# Mutating a nanobody against AcpT

The target is the 4'-phosphopantetheinyl transferase AcpT: MYQVLLGKISSLSTDQWAQALSQYAPQGAQRARWLAGRGLLSRVLAPQPLPEIVYREQGKPVFADEYPLWFSVSHSEDDIALIISDEGDVGCSLEHIRPQENWPTLANAVFSNAEHDALEKETSENKLSTFWRIWTLKKAILKQRGGHSWQMVSIDSSAALHSTSQCRTGLLSLAVCTTTPFEITASLIHSVHAELAEK

The binder is a 115-residue nanobody, which starts as: QVQLQESGGGLVQAGGSLRLSCAASGSISNIRMMTWYRQAPGKQREWVATMHRNGKTYYASSVEGRFTLSRDNAKNTVYLQMNSLKPEDTAVYYCNLLERFQWYWGQGTQVTVSS

Here is the predicted structure of the unmutated complex.
């Protein structure tokens, strides 16, 4: 079973779930993203307590003691996404589909031959969105594995068709990598807004 | 509505054993997990152990090796065998059920371990 949530960092970082975690949040530039992400996790698990979160060797946050839920958080600008599952490791990646003057250089550095072929088959007006789709898919696979960004070169999204899915919602590309088959669609994304404390 | 009923709590001496039961009933379509939590006086509720629908069991480090989950799928019941009980295991033990990311709680059963 999979649940995918999408919301705004500026909104979610100040709601009741985020405020309950404020004493644990880092200071500085990471604070709002941390609060939004931890607040979303707390909201999904409520009313049960948020389990302790620890970091794997390469920085992936996970629940301690092998607590049997798996999650991944991704953000781009003010947008944040969460995937949560009871079926094993997950990864998600969220990107704004926007002009990127360096996209041919980035693709040349990290795309596989099959990924290059997919990009070259596209019309010039579709190449940018195809670049972001492939990029987002590769990052979702990396996030599921818990690897560092420099490992993108070793990931081939065309070899992971059964474990990956991507959709576009507005100007966002959202990809997931899952242990069991899951097809993400815009209708399956739960849009989340800040909530005030309940009565 | 899903209903959960815990049973098997009581008073026991340190080093003793108890067996808790959690029975699920009502409008149940797809149980994902059945979980034990506990809450000692003045503390937050903590996770103890989980039975996943595939039969895999997961334990908090504080109870691993002493507590054992088992189930009777025909009765939608999970059992928690608690061995080598310590005074710090004293708490109200709650059963919890996950169905479609909806969480259902029982009323709890008191476990008291005397020194």
């Amino acid at each position: 079973m999979y649940q995918v949530l999408l919301g705004k960092i500026s909104s979610l970082s100040t709601d009741q779930w985020a405020q309950a975690l404020s004493q644990y949040a880092p200071q500085g530039a990471q604070r709002a993203r941390w609060l939004a992400g931890r607040g979303l996790l707390s909201r999904v698990l409520a009313p049960q307590p948020l389990p302790e979160i620890v970091y794997r060797e390469q920085g992936k946050p996970v629940f301690a003691d092998e607590y049997p839920l798996w999650f991944s958080v991704s953000h781009s600008e003010d947008d944040i996404a969460l995937i949560i599952s009871d079926e094993g490791d997950v990864g998600c990646s969220l990107e704004h589909i926007r002009p990127q003057e360096n996209w041919p250089t980035l693709a040349n550095a990290v795309f596989s031959n099959a990924e290059h072929d997919a990009l070259e088959k596209e019309t010039s007006e579709n190449k940018l969105s195809t670049f972001w789709r492939i990029w987002t898919l590769k990052k979702a696979i990396l996030k599921q594995r818990g690897g560092h960004s420099w490992q993108m070169v070793s990931i081939d999204s065309s070899a992971a068709l059964h474990s990956t899915s991507q959709c576009r919602t507005g100007l966002l590309s959202l990809a997931v990598c899952t242990t069991t088959p899951f097809e993400i669609t815009a209708s399956l994304i739960h849009s989340v807004h800040a909530e005030l404390a309940e009565k | 509505q899903v209903q959960l009923q815990e049973s098997g709590g009581g008073l026991v001496q340190a080093g003793g054993s108890l067996r808790l039961s959690c029975a699920a009933s009502g409008s149940i379509s797809n149980i994902r997990m059945m979980t034990w939590y506990r809450q000692a006086p003045g503390k937050q509720r903590e996770w103890v152990a989980t039975m996943h629908r595939n039969g895999k069991t997961y334990y908090a480090s504080s109870v691993e090796g002493r507590f054992t989950l088992s189930r009777d799928n025909a009765k939608n019941t999970v059992y928690l065998q608690m061995n080598s009980l310590k005074p710090e295991d004293t708490a109200v033990y709650y059963c919890n059920l996950l169905e479609r990311f909806q969480w259902y709680w029982g009323q709890g059963t008191q476990v008291t371990v005397s020194s």

The site on AcpT combines the N-terminal residues Met1 to Gln3, the stretch from Val44 to Pro49, the segment from Asp65 to Trp70, and Ile84 to Glu87. Numbering runs sequentially along each chain, with no antibody scheme. Every structure and outcome here is computed, and none is measured. Each design is compared with its parent, the best design up to that point.

## Arg32→Pro + Phe101→Leu

What happens to binding when the nanobody carries Arg32→Pro + Phe101→Leu? It is predicted to deteriorate sharply. In the parent, Arg32 in CDR1 forms salt bridges with the target's Asp86 and Glu87, while Phe101 in CDR3 rests against its Met1, Gln3 and Ile84. The variant loses both a charge and an aromatic ring, and has no reliable modelled pose. Either mutation could be responsible.

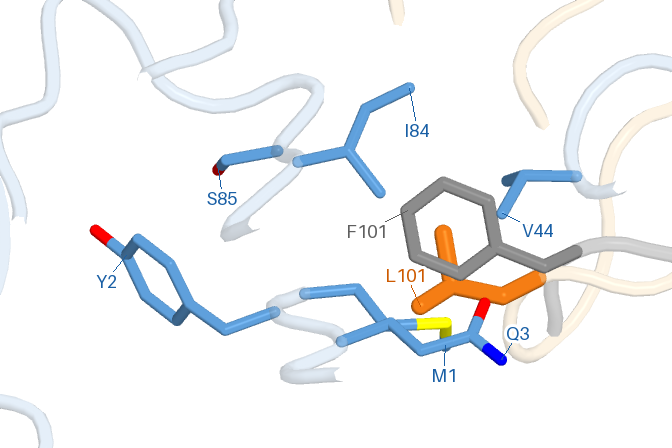
Phe101→Leu near the target's Met1, Gln3 and Ile84, with the old side chain gray, the new one orange and target residues blue. Throughout, dashed lines are the polar contacts of just the one model drawn; the text counts only contacts that most of the models share.

## Met33→Tyr

How should Met33→Tyr rank against the parent? Far below it in predicted binding. Met33 in CDR1 lies against the target's Pro68 and Leu69, and with tyrosine the complex cannot be placed with confidence. A rigid ring may not fit where a flexible chain does.

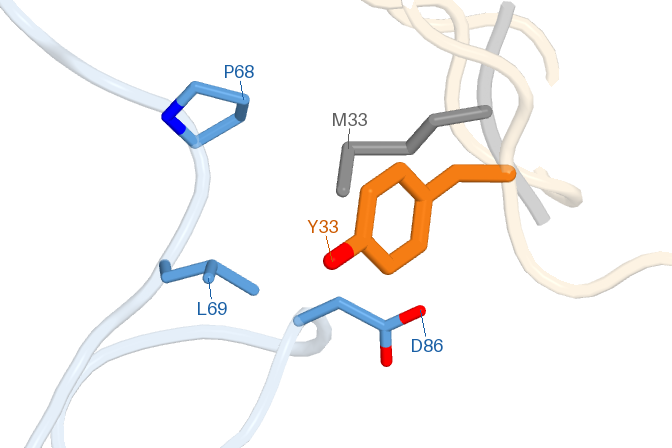
Met33→Tyr beside the target's Pro68, Leu69 and Asp86.

## His52→Leu + Phe101→Trp

Would the His52→Leu + Phe101→Trp variant lose its grip? No, its predicted grip tightens greatly. In CDR2, His52's hydrogen bond to the backbone of target Asp86 gives way to a nonpolar contact between Leu52 and target Pro68.

Trp101 keeps the phenylalanine's partners on AcpT, adds Tyr2, Val44, Leu69 and Ser85, and hydrogen-bonds to the Tyr2 backbone. The larger ring plausibly fills this spot better, though the two mutations' contributions cannot be separated. This design becomes the parent.

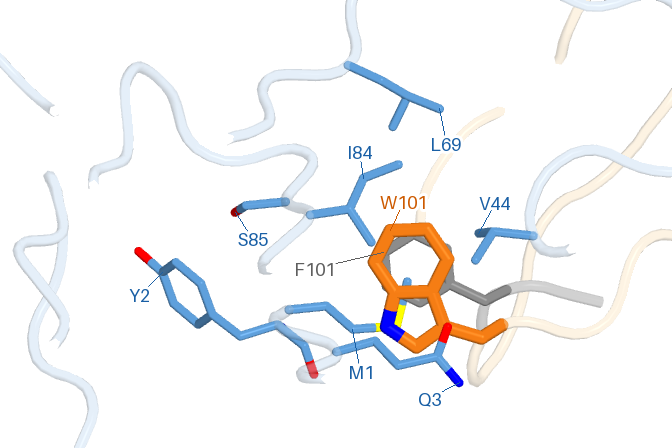
Phe101→Trp among the target's Met1, Tyr2, Gln3, Val44, Leu69, Ile84 and Ser85.

## Tyr58→Trp

What affinity change is expected from Tyr58→Trp? A large decrease. The parent's Tyr58, in CDR2, sits against the target's Pro68 and Trp70, whereas the variant finds no dependable pose. Tryptophan is also aromatic, so the particular size and shape of tyrosine may matter.

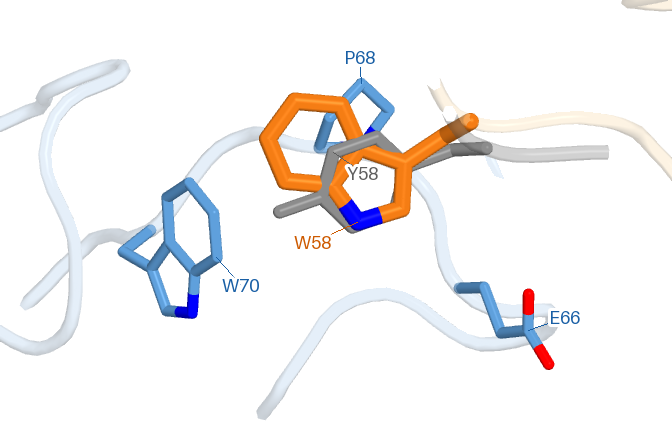
Tyr58→Trp near the target's Glu66, Pro68 and Trp70.

## Trp101→Leu

Does Trp101→Leu compromise binding? Yes, severely, by prediction, and no convincing complex emerges. Leucine is hydrophobic, but probably too small to span the target's N-terminus, Val44, Leu69 and Ile84. Its side chain also cannot donate a hydrogen bond to Tyr2. This mutation comes alone, so it shows that the parent depends on the tryptophan.

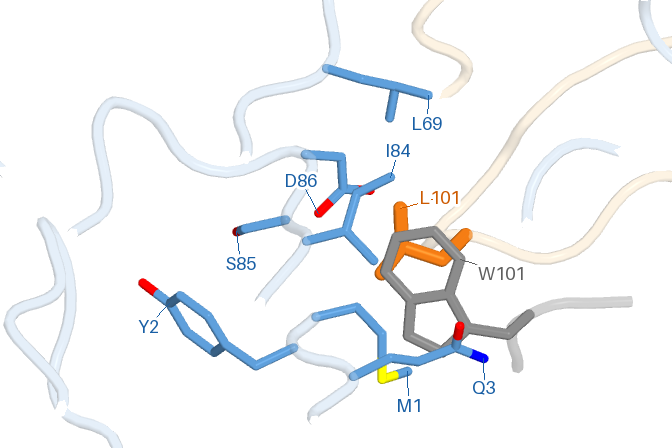
Trp101→Leu among the target's Met1, Tyr2, Gln3, Leu69 and Ile84.

## Leu52→Phe + Tyr59→Asp

How does binding respond to Leu52→Phe + Tyr59→Asp in CDR2? It is predicted to weaken greatly. Phe52 reaches the target's Tyr67 and Leu69 as well as Pro68, while Asp59 loses the tyrosine's faint contact with target Asp65.

The whole nanobody also shifts. Its Trp47, Thr50 and Lys56 gain contacts, but its Arg32 loses the salt bridge to Glu87, Met33 leaves Leu69, and Tyr37 no longer rests on Gln48. Extra bulk at 52 or a negative charge near Asp65 could be the cause.

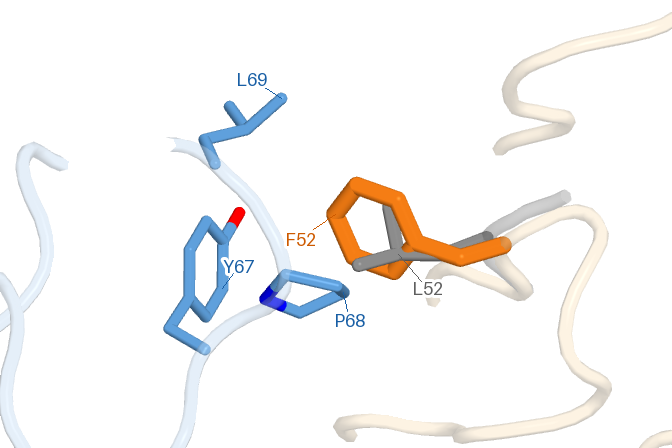
Leu52→Phe by the target's Tyr67, Pro68 and Leu69, with the parent superposed on the variant's pose.

## Arg32→His + Tyr59→Leu

Where does Arg32→His + Tyr59→Leu rank? Far below the parent in modelled binding. His32 still touches the target's Met1 but forms neither salt bridge with Asp86 and Glu87. Leu59 only grazes target Asp65, as the tyrosine did. That makes the shorter, mostly neutral histidine the likelier cause, although this pair cannot prove it.

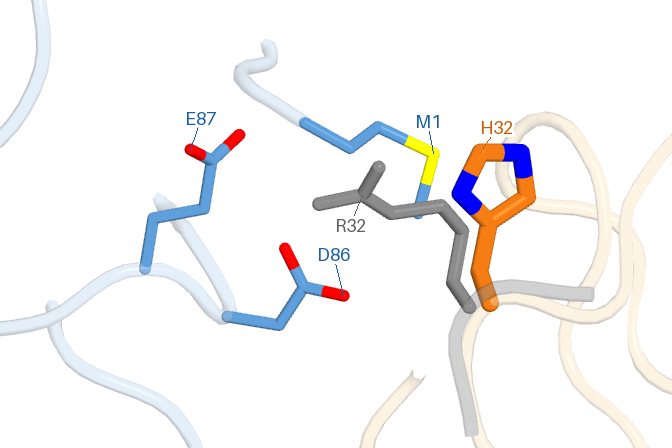
Arg32→His near the target's Met1, Asp86 and Glu87.

## Tyr58→Gly + Trp101→Gln

Would Tyr58→Gly + Trp101→Gln loosen the nanobody's hold? Yes, the predicted hold is much weaker, and the pose becomes uncertain. Glycine leaves no side chain to cover the target's Pro68 and Trp70. Glutamine can donate a hydrogen bond but lacks the broad face that Trp101 presents to Met1, Val44 and Ile84. Both losses may contribute.

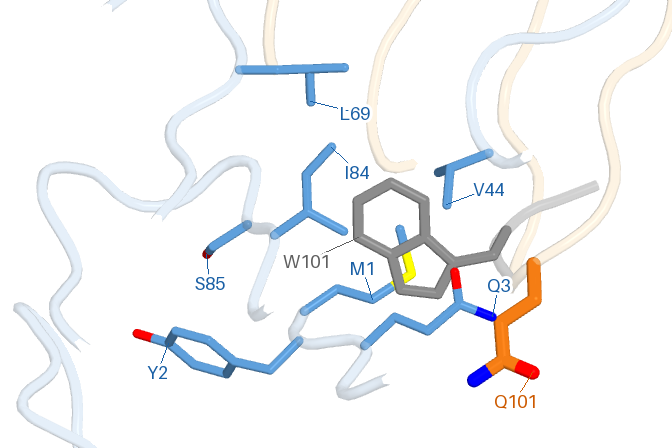
Trp101→Gln near the target's Met1, Val44 and Ile84, with the variant superposed on the parent's pose.

## Arg32→Tyr

What is the expected effect of Arg32→Tyr on affinity? A steep drop, with no trustworthy pose. Tyrosine is long and can hydrogen-bond, but it offers no positive charge to the target's Asp86 and Glu87. Here the loss belongs to position 32 alone.

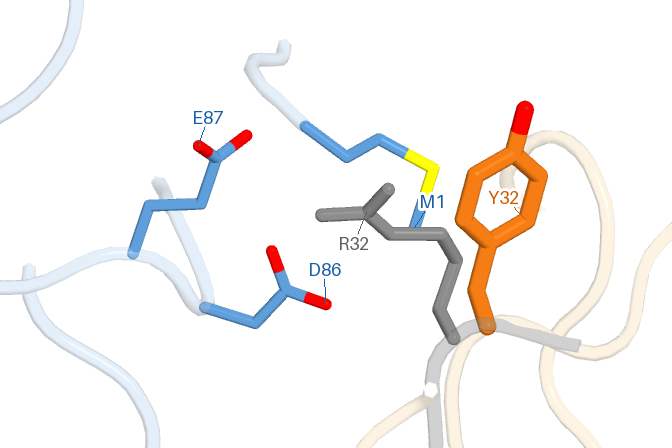
Arg32→Tyr beside the target's Met1, Asp86 and Glu87.

## Arg32→Ile

Does Arg32→Ile set binding back? Yes, the predicted setback is large, and the nanobody has no well-defined placement. Isoleucine could in principle mimic arginine's contact with target Met1, but it cannot pair with the two acids. Nonpolar contact alone seems insufficient.

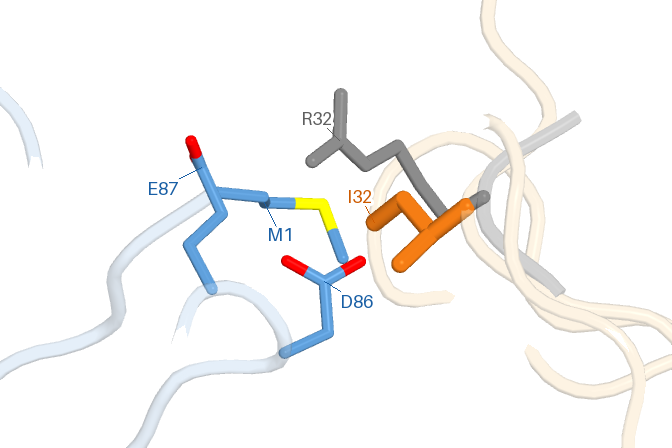
Arg32→Ile near the target's Met1, Asp86 and Glu87, with the variant superposed on the parent's pose.

## Met33→Lys

What happens to binding with Met33→Lys? It is predicted to fall steeply, leaving no credible pose. In this parent, Met33 leans on the target's Leu69. Lysine is similarly flexible but would bring a charge to that nonpolar contact. Together with the tyrosine result, this suggests a need for a side chain both slim and uncharged.

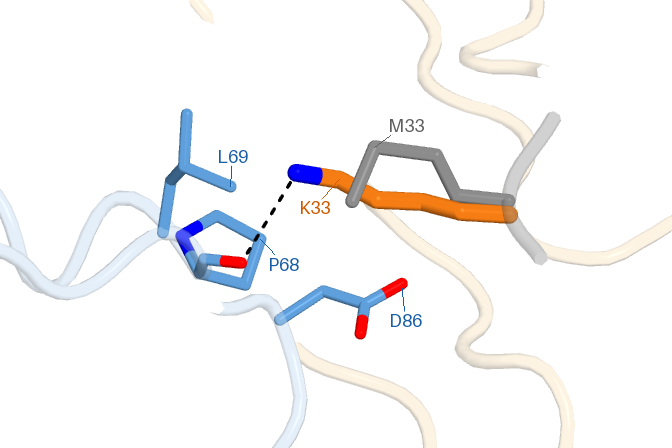
Met33→Lys near the target's Pro68, Leu69 and Asp86.

## Arg100→Ser

How does Arg100→Ser compare with the parent? It ranks above it in predicted binding. This CDR3 position only brushes the target's Met1, whether it holds arginine or serine, so the contacts do not explain the gain. Ser100 is carried forward into the new parent.

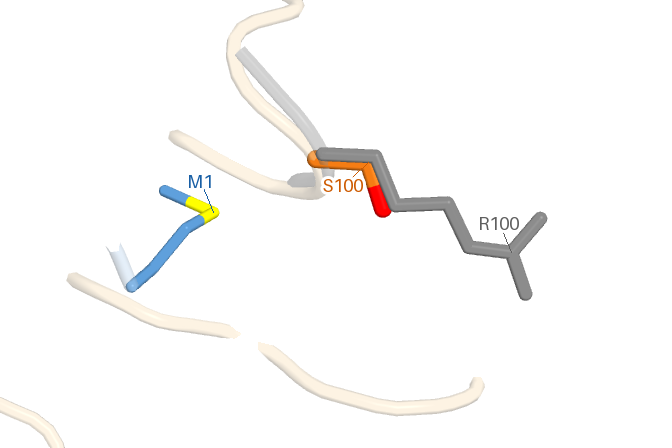
Arg100→Ser beside the target's Met1.

## Arg32→Asn

Would the Arg32→Asn variant lose grip? Yes, it is predicted to lose a great deal, and its pose is unresolved. Asparagine is polar but short and neutral. Like the other replacements here, it lacks the combination of reach and charge that lets arginine engage the target's Asp86 and Glu87.

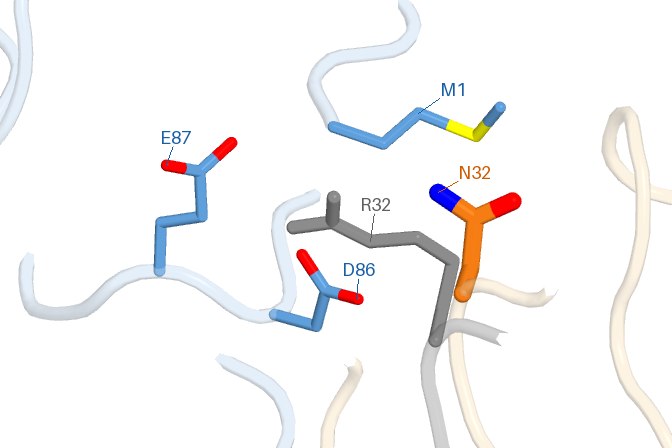
Arg32→Asn near the target's Met1, Asp86 and Glu87.

## Leu98→Ile

What affinity change should we expect from Leu98→Ile? A large decrease. Leu98 in CDR3 contacts the target's Met1, and its isomer yields no reliable complex. Isoleucine branches closer to the backbone, which might disturb that contact or the shape of the loop.

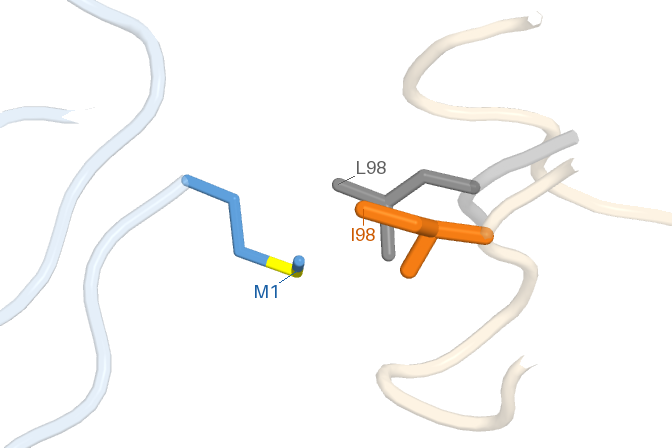
Leu98→Ile beside the target's Met1.

## Thr50→Asp + Leu52→Ile

Does Thr50→Asp + Leu52→Ile compromise binding? Yes, heavily, in the prediction, and no pose is convincing. Both CDR2 residues touch the target's Pro68 in the parent, and Leu52 also reaches Trp70. Aspartate would put a charge against this nonpolar patch, while isoleucine changes the shape presented to it. Their effects cannot be told apart.

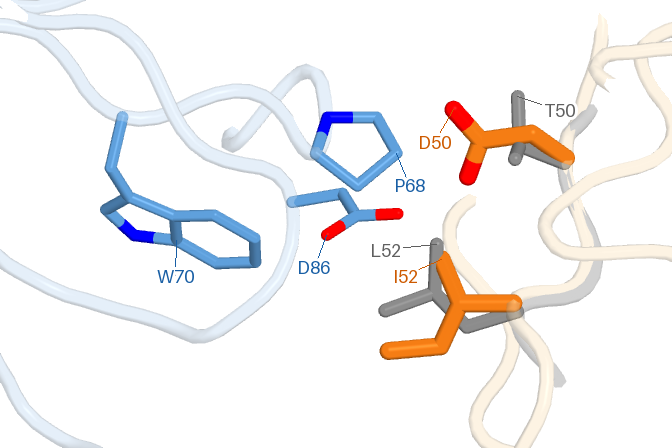
Thr50→Asp + Leu52→Ile near the target's Pro68, Trp70 and Asp86, with the variant superposed on the parent's pose.

## Leu98→Met

What does Leu98→Met do to binding? It is predicted to improve it. Met98 keeps the contact with target Met1, while the nanobody's Trp103 loses contact with target Leu69, so the contacts offer no clear explanation. An unbranched, flexible chain may simply settle in more easily, which would also fit the isoleucine result. The mutation is kept.

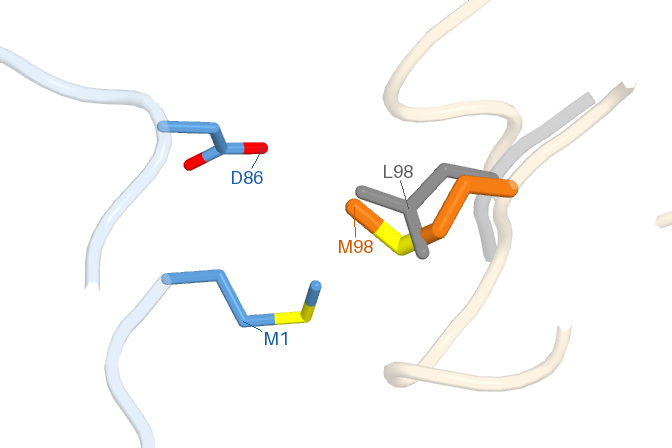
Leu98→Met near the target's Met1 and Asp86.

## What AcpT wants from a binder

The best design carries His52→Leu + Leu98→Met + Arg100→Ser + Phe101→Trp. It has a confidently modelled interface and is predicted to bind far better than the starting nanobody.

Its sequence is: QVQLQESGGGLVQAGGSLRLSCAASGSISNIRMMTWYRQAPGKQREWVATMLRNGKTYYASSVEGRFTLSRDNAKNTVYLQMNSLKPEDTAVYYCNLMESWQWYWGQGTQVTVSS

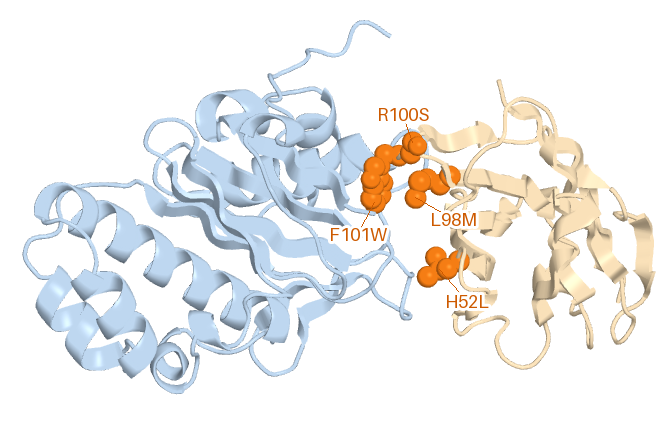
The final complex, with the target pale blue, the nanobody pale orange and side chains that differ from the start as orange spheres.

The predictions favor two anchors on the binder. Arg32 supplies a long, positive side chain for the target's Asp86 and Glu87. Trp101 supplies a broad ring between the target's N-terminus, Val44, Leu69 and Ile84.

Around the target's Pro68, Leu69 and Trp70, they favor uncharged, closely fitting side chains: the binder's Met33, Thr50, Leu52 and Tyr58. Near target Met1, they prefer methionine at 98 and serine over arginine at 100. The binder's Tyr37, Trp47, Trp103 and Trp105 complete the interface, though none is mutated here.

The changes to avoid, on these predictions, are removing the charge at 32, shrinking 101, putting a ring or a charge at 33, enlarging 58, and placing isoleucine at 98. Aspartate at 50 or 59 and phenylalanine or isoleucine at 52 also look unfavorable, but each appears only alongside another mutation.